Researcher: The target is an SCP2 domain-containing protein from Streptomyces, possibly just one domain of it: MAVDVQKWFNEDFGAGLGRHAEEVRKVGYKYQVNITGYGGGEWWVDTSALRVEQGSPGGADVTITMDSSTFAEVYDNPSQAMTRGFFAGHIKVIGSDSGKFADLLQLAKQ

The starting binder is a nanobody: QVQLQESGGGLVQPGGSLRLSCAASGFTFSNYYMSWVRQAPGEGREWVSTIDSGDGNTYYADSVEGRFTIARDNVKNTLYLLMDSLKSDDTAVYYCARYRGGSSKPEYDYWGQGTQVTVSS

Predicted complex (target, then binder):
Amino acid sequence: MAVDVQKWFNEDFGAGLGRHAEEVRKVGYKYQVNITGYGGGEWWVDTSALRVEQGSPGGADVTITMDSSTFAEVYDNPSQAMTRGFFAGHIKVIGSDSGKFADLLQLAKQ
Amino acid sequence: QVQLQESGGGLVQPGGSLRLSCAASGFTFSNYYMSWVRQAPGEGREWVSTIDSGDGNTYYADSVEGRFTIARDNVKNTLYLLMDSLKSDDTAVYYCARYRGGSSKPEYDYWGQGTQVTVSS
């Protein structure tokens, strides 16, 4: 079952981060997440403010780009799929977060 | 001088197995992520598998997951790829490559000469 990218980023992700506020604030990174293809978009993720907002305001610590089908894999298995996607050329990552984005996805799904 | 030398390729029937080796020298092998990358005739290079320098975590392309196993021996400075359940689509030259990093995509600074794997009925 494919994840609904719009619903995830516009509603569920931010709500999930809020449920784990103390752990999320310790991450401290600002992410620009760009999902290309069907149902995609651009989202800003501020772990200090616990906010996920549509847009591309600039100034991110980490920029992550992948298509929507790749994101479905990442949603299902964040740590393995992020690394696999990077080496396979399906995920572009500018900056470094020591793998924390995968952790954020796992937390937000709980 | 950094050197990577692959061996173990050959001709095998579908469903067969092969074990590739990559002898590394001229650098501190245990400090580097190492990858296998393959190239079929007339195609670009395709990432196959990577093994972490630290905790030994392994990563595989979807096309080989469950069939191939990457391993390293940091005492012998040797990288391995155990290939099971081989298919004709696995026919390629297999390269051992040292991961250098990369900002948007993986970059490799040293490559072996390659070893040919041919899977034919």
């Amino acid at each position: 079952m494919a994840v609904d990218v719009q619903k995830w980023f516009n509603e569920d992700f931010g709500a999930g981060l809020g449920r784990h506020a103390e752990e999320v604030r310790k991450v401290g990174y600002k992410y620009q997440v760009n999902i290309t293809g069907y149902g995609g978009g651009e989202w800003w993720v501020d772990t200090s403010a616990l906010r996920v907002e549509q847009g591309s305001p600039g100034g991110a610590d980490v920029t992550i780009t992948m298509d929507s089908s790749t994101f479905a894999e990442v949603y299902d298995n964040p740590s393995q799929a992020m690394t696999r996607g990077f080496f396979a050329g399906h995920i572009k990552v500018i900056g470094s977060d020591s793998g924390k984005f995968a952790d954020l996805l796992q937390l937000a799904k709980q | 001088q950094v050197q990577l030398q692959e061996s173990g390729g050959g001709l095998v029937q579908p469903g067969g197995s092969l074990r590739l080796s990559c002898a590394a020298s001229g650098f501190t092998f245990s400090n580097y992520y190492m990858s296998w990358v393959r190239q079929a005739p007339g195609e670009g290079r395709e990432w196959v598998s990577t093994i972490d320098s630290g905790d030994g975590n392994t990563y595989y392309a979807d096309s080989v997951e469950g069939r191939f196993t990457i391993a390293r021996d940091n005492v012998k400075n040797t990288l391995y790829l155990l290939m099971d359940s081989l298919k004709s689509d696995d026919t390629a030259v297999y390269y051992c490559a040292r991961y250098r990093g990369g900002s948007s995509k993986p970059e490799y600074d040293y490559w072996g000469q390659g070893t040919q794997v041919t899977v034919s009925s």

Where do they meet?

Modeller: The site comprises target residues Gln80, Thr83, Arg84, Phe86, Phe87 and Ala88 in helical structure, Lys92, Val93 and Ile94 in a strand, and Ile91 and Gly95 in loops. Numbering is sequential along each chain, with no antibody scheme. All structures and outcomes here are computed, and none has been verified experimentally.

The binder surrounds target Phe87 with framework Trp47 and residues from its three binding loops: Tyr33 in CDR1, Thr50 in CDR2, and Tyr99 and Pro106 in CDR3. Binder Thr58 and Tyr59 meet target Gln80, while binder Asp62 forms a salt bridge with target Arg84.

Researcher: What does the binder replacement Pro106→Tyr do?

Modeller: It is computed to be unfavorable. Proline rests against target Phe86 and Phe87, whereas the tyrosine variant has no reliable binding pose. The compact, rigid proline ring may both fit these aromatic side chains and shape CDR3. The starting design stays as the parent, the best so far, on which a trial is built and against which it is judged.

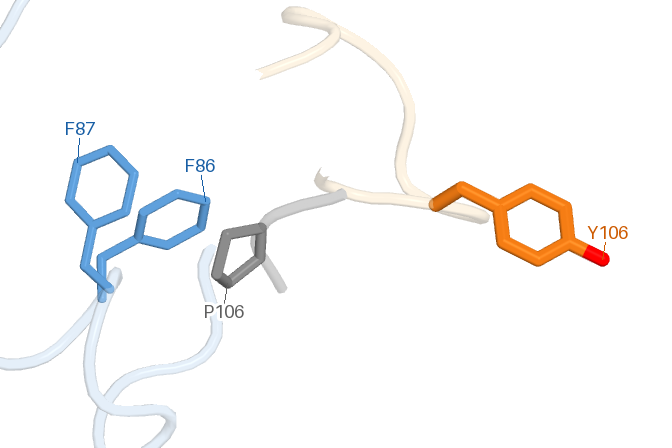
Binder Pro106→Tyr is laid onto the parent's pose, with the old side chain gray, the new one orange, and target Phe86 and Phe87 blue. These views use one predicted model apiece and draw its polar contacts as dashes; some don't hold up in repeat predictions, and the text doesn't count them.

Researcher: And Ser104→Glu, in the same loop?

Modeller: This variant is predicted to bind more tightly. Serine only grazes target Phe86 and the stretch from Ile91 to Ile94. Glutamate lies against target Lys92 and makes a backbone-to-backbone hydrogen bond with Val93. Its longer, negative side chain plausibly suits the lysine and helps settle the loop along the strand. Glu104 is carried forward.

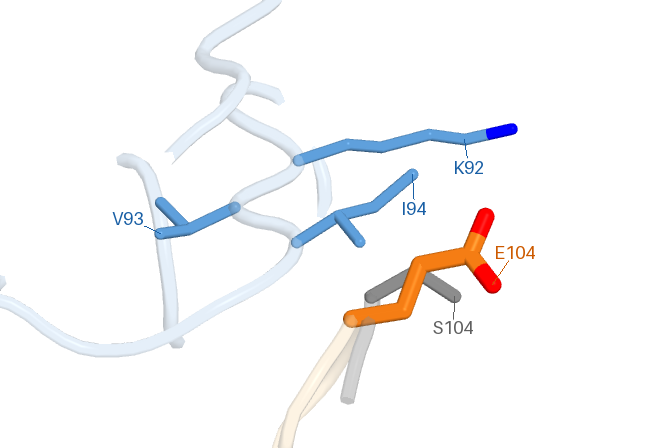
Binder Ser104→Glu is shown with target Lys92, Val93 and Ile94.

Researcher: What about Asp55→Gly in CDR2?

Modeller: The predicted effect is neutral. Neither residue keeps a contact with the target, which may be why removing the charge matters little. The parent retains Asp55.

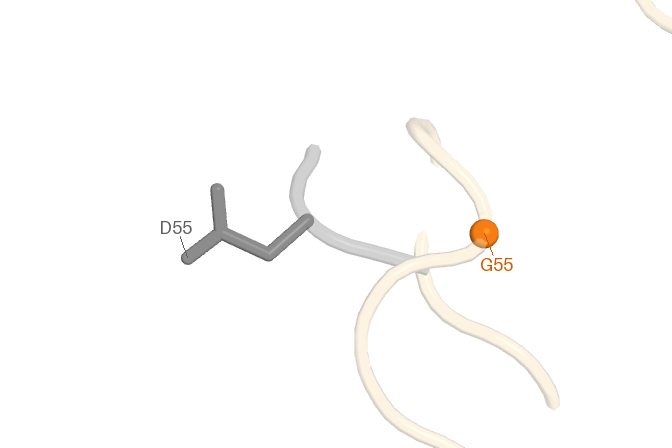
Binder Asp55→Gly is shown with the parent laid onto the new pose and no target residue close enough to draw.

Researcher: How does Tyr33→Trp in CDR1 fare?

Modeller: It gives a far poorer predicted binder. Tyrosine touches target Phe87, but with tryptophan the complex cannot be modelled confidently, leaving no new contacts to explain the drop. The parent is unchanged.

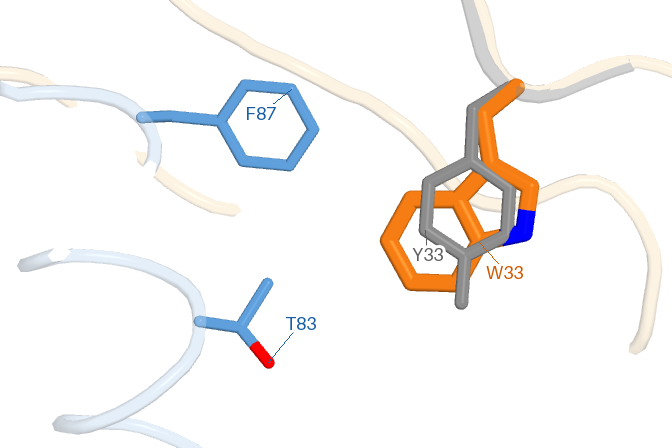
Binder Tyr33→Trp is laid onto the parent's pose beside target Thr83 and Phe87.

Researcher: What happens with Gly102→Thr in CDR3?

Modeller: It is expected to reduce affinity. Glycine brushes target Phe86, and threonine instead brushes target Ser96. Such faint contacts explain little, though a branched side chain might restrict a loop shape that glycine allows. Gly102 stays.

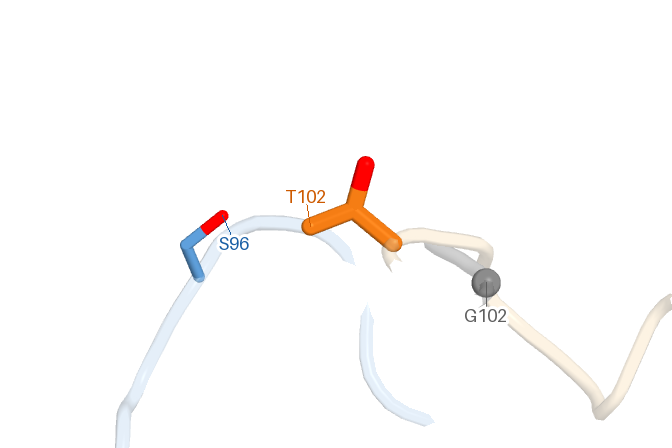
Binder Gly102→Thr appears next to target Ser96.

Researcher: And Tyr99→Thr, also in CDR3?

Modeller: That is computed to be strongly unfavorable. Tyrosine lies against both target Phe86 and Phe87, and the threonine variant finds no dependable pose. Threonine is probably too short to cover the two rings, so the parent keeps Tyr99.

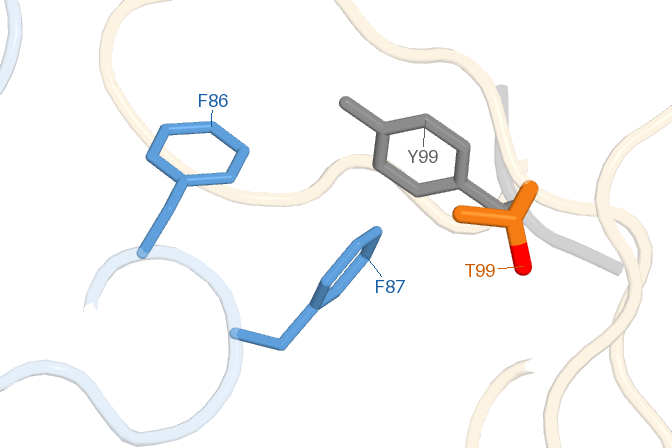
Binder Tyr99→Thr is shown with target Phe86 and Phe87.

Researcher: Next door, what does Arg100→Ala do?

Modeller: It is expected to enhance affinity. Neither arginine nor alanine has a lasting contact with the target, so contacts do not explain the gain. Removing a long, charged side chain may change how CDR3 sits. The new parent carries Ala100 and Glu104.

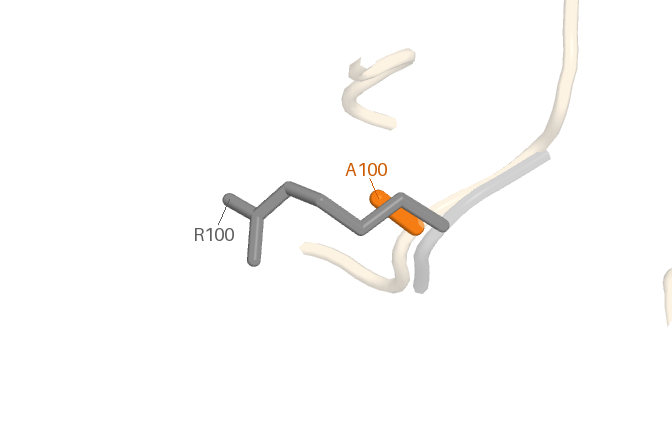
Binder Arg100→Ala is shown with no target residue near enough to draw.

Researcher: How about Tyr59→Ser in CDR2?

Modeller: The variant is predicted to bind much more weakly. In this parent, tyrosine spans target Gln80, Thr83 and Arg84, while serine reaches only Arg84. A backbone hydrogen bond between binder Ser103 and target Ile94 also disappears. The broad ring seems to cover helical surface that a small side chain cannot, and Tyr59 is retained.

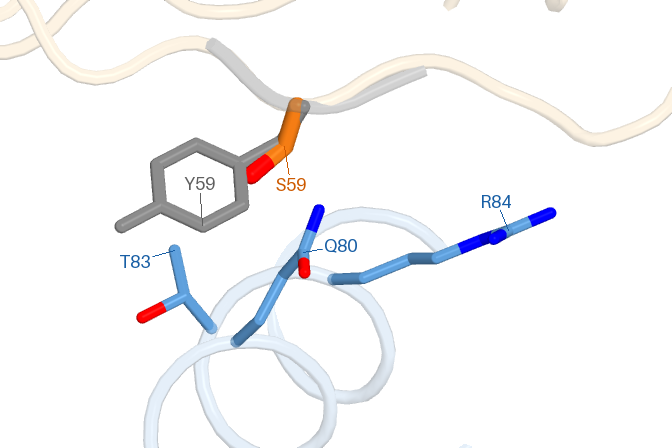
Binder Tyr59→Ser appears with target Gln80, Thr83 and Arg84.

Researcher: What comes of Pro106→Gly?

Modeller: The predicted effect is strongly negative. Where proline contacts target Phe86 and Phe87, glycine leaves the binder without a trustworthy pose. Both a larger and a smaller residue do worse, suggesting that proline's particular shape and backbone restraint matter. Pro106 remains.

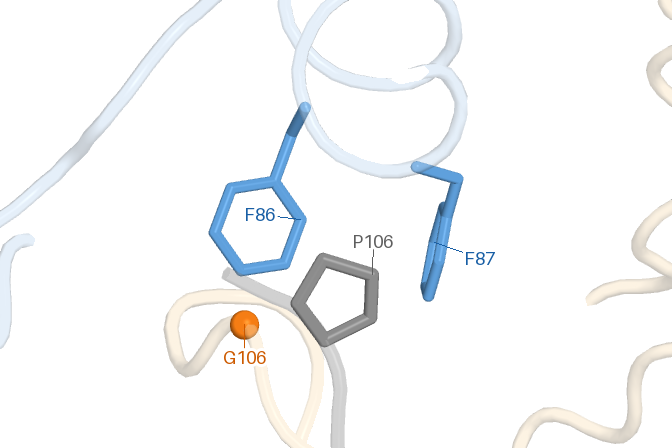
Binder Pro106→Gly is shown beside target Phe86 and Phe87.

Researcher: And Thr50→Gln in CDR2?

Modeller: This is a far poorer predicted binder. Threonine sits against target Phe87, and with glutamine the binder's placement becomes uncertain. A longer polar side chain may be hard to accommodate beside that nonpolar ring. The parent stands.

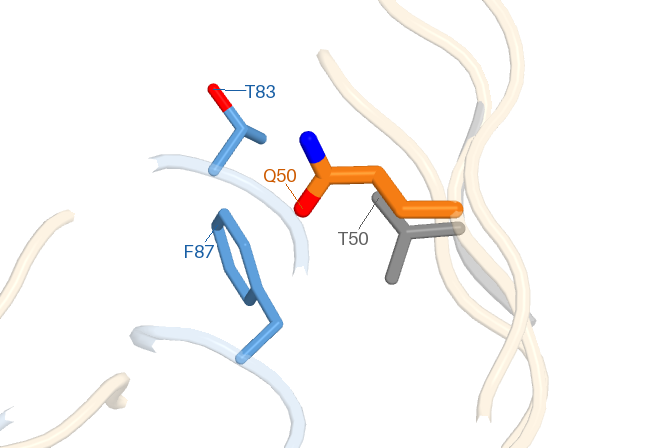
Binder Thr50→Gln appears with target Thr83 and Phe87.

Researcher: What does the trial of Asn31→Asp in CDR1 show?

Modeller: Predicted affinity is essentially unchanged. Neither residue steadily engages the target, so the added negative charge appears to have no partner there. Asn31 is kept.

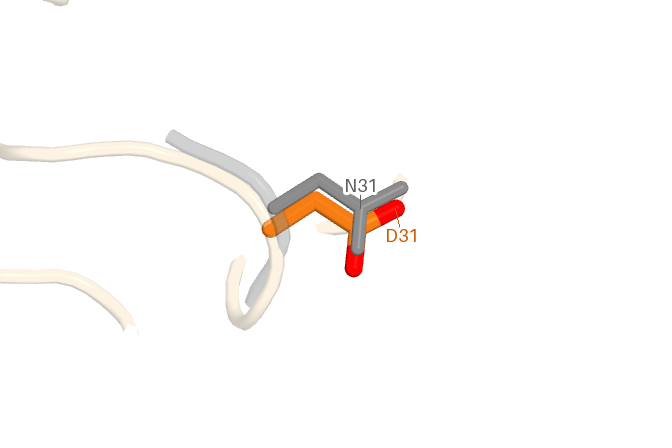
Binder Asn31→Asp is shown with no target residue within drawing range.

Researcher: What about Thr50→Ala?

Modeller: It is computed to be unfavorable, though less so than glutamine. Alanine still touches target Phe87, but two hydrogen bonds involving backbone are lost: binder Tyr60 to target Arg84, and binder Ser103 to target Ile94. Threonine may fill this space better than a shorter or longer residue, and it stays.

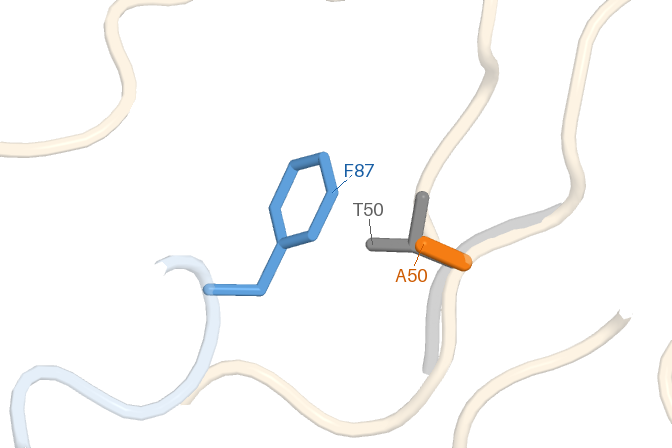
Binder Thr50→Ala is shown against target Phe87.

Researcher: How does Tyr99→Trp compare with the parent?

Modeller: It is predicted to bind more weakly. Like tyrosine, tryptophan contacts target Phe86 and Phe87. Binder Glu104 gains a salt bridge with target Lys92, while binder Ser103 loses its backbone bond to target Ile94. The larger ring may shift CDR3, although these mixed changes give no clear cause. Tyr99 is retained.

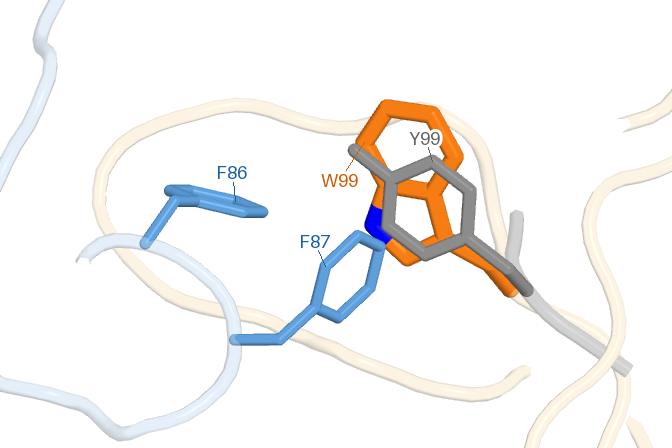
Binder Tyr99→Trp appears beside target Phe86 and Phe87.

Researcher: What does Tyr33→Trp do on the current parent?

Modeller: Here the predicted effect is positive. Tyrosine contacts target Phe87, while tryptophan reaches both Phe87 and Thr83. The wider coverage may outweigh two losses: binder Tyr59's contact with target Arg84 and binder Ser103's backbone bond to target Ile94. That bond is evidently dispensable in this model. Trp33 joins the parent.

The same replacement is computed to be strongly unfavorable on the earlier parent, which differs only in having Arg100. Alanine there might leave room for the larger ring, but the contacts do not establish a mechanism.

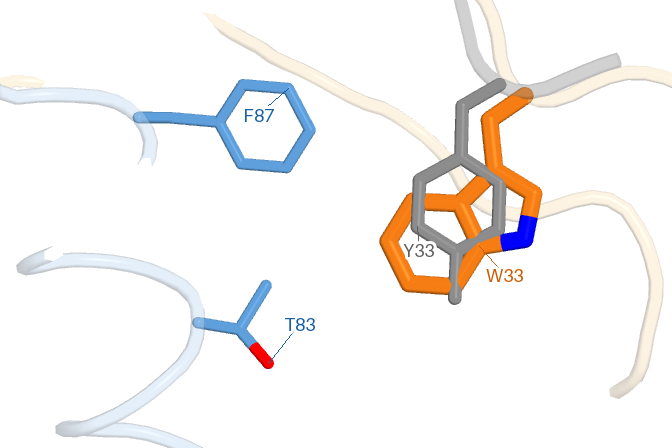
Binder Tyr33→Trp is shown with target Thr83 and Phe87.

Researcher: And Asp55→Gly on this parent?

Modeller: Again it is computed to be neutral. Position 55 has no stable target contact either way. The salt bridge between binder Glu104 and target Lys92 appears, with no evident net benefit. Asp55 stays.

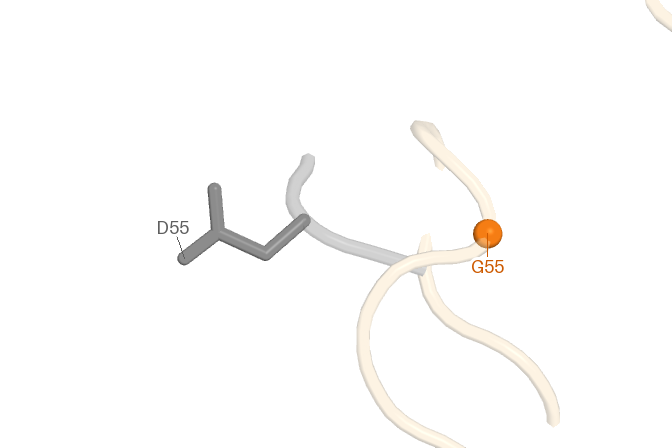
Binder Asp55→Gly is shown with the parent overlaid on the new pose and no target residue near enough to draw.

Researcher: What happens with Tyr99→Leu?

Modeller: It is expected to reduce affinity. Leucine keeps the contact with target Phe87 but loses Phe86. Leucine and tryptophan both cost less than threonine, each against its own parent, suggesting that nonpolar bulk helps and tyrosine's shape fits best. The parent keeps Tyr99.

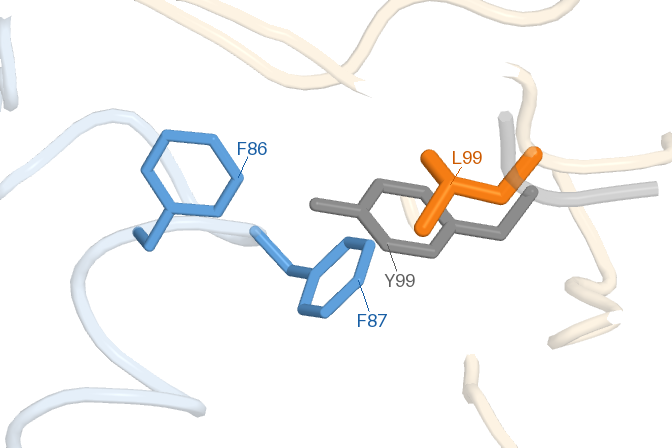
Binder Tyr99→Leu appears with target Phe86 and Phe87.

Researcher: And Lys105→Pro in CDR3?

Modeller: That variant is predicted to bind far more weakly. Both residues only skim target Phe86, so direct contacts do not account for it. Proline restricts the backbone and removes its amide hydrogen, which could disturb the loop between binder Glu104 and Pro106. Lys105 remains.

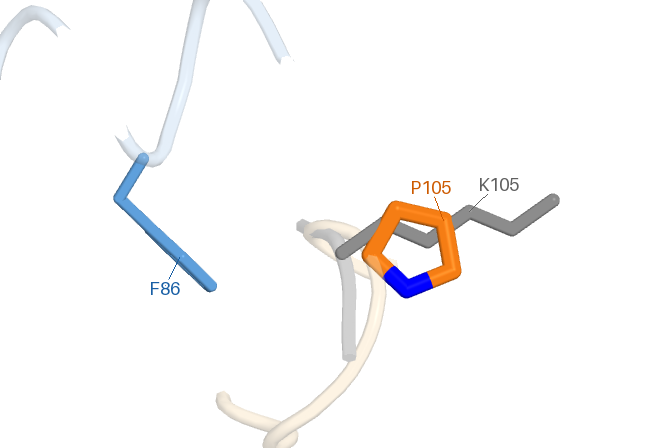
Binder Lys105→Pro is shown near target Phe86.

Researcher: Which design is best overall?

Modeller: The one combining Ser104→Glu, Arg100→Ala and Tyr33→Trp. It is a far better predicted binder than the start, with moderate confidence in its modelled interface. Its sequence is: QVQLQESGGGLVQPGGSLRLSCAASGFTFSNYWMSWVRQAPGEGREWVSTIDSGDGNTYYADSVEGRFTIARDNVKNTLYLLMDSLKSDDTAVYYCARYAGGSEKPEYDYWGQGTQVTVSS

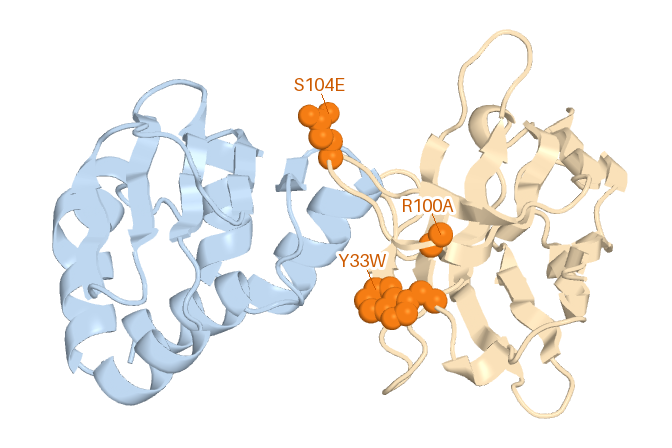
The whole final complex has the target pale blue, the binder pale orange, and side chains that differ from the start as orange spheres.

Researcher: What does this target want from a binder?

Modeller: The predictions favor a closely fitted, largely aromatic surface around target Phe87. Binder Tyr99 and Pro106 cover both that ring and target Phe86, with compact Thr50 alongside. Binder Trp47 extends the coverage to target Arg84 and Ala88, and binder Trp33 to target Thr83, though Trp33 is favored with Ala100 and disfavored with Arg100.

Around this core, they favor a broad ring at binder position 59 over target Gln80 and Thr83, and glutamate at binder position 104, which in the final model rests on target Ile94 and pairs its backbone with Val93. Binder Thr58's backbone hydrogen bond to target Gln80 and binder Asp62's salt bridge with target Arg84 persist, although no trial tests them.

On the binder, the predictions argue against shrinking Tyr59, lengthening or trimming Thr50, exchanging Tyr99 or Pro106, and constraining CDR3 with threonine at 102 or proline at 105.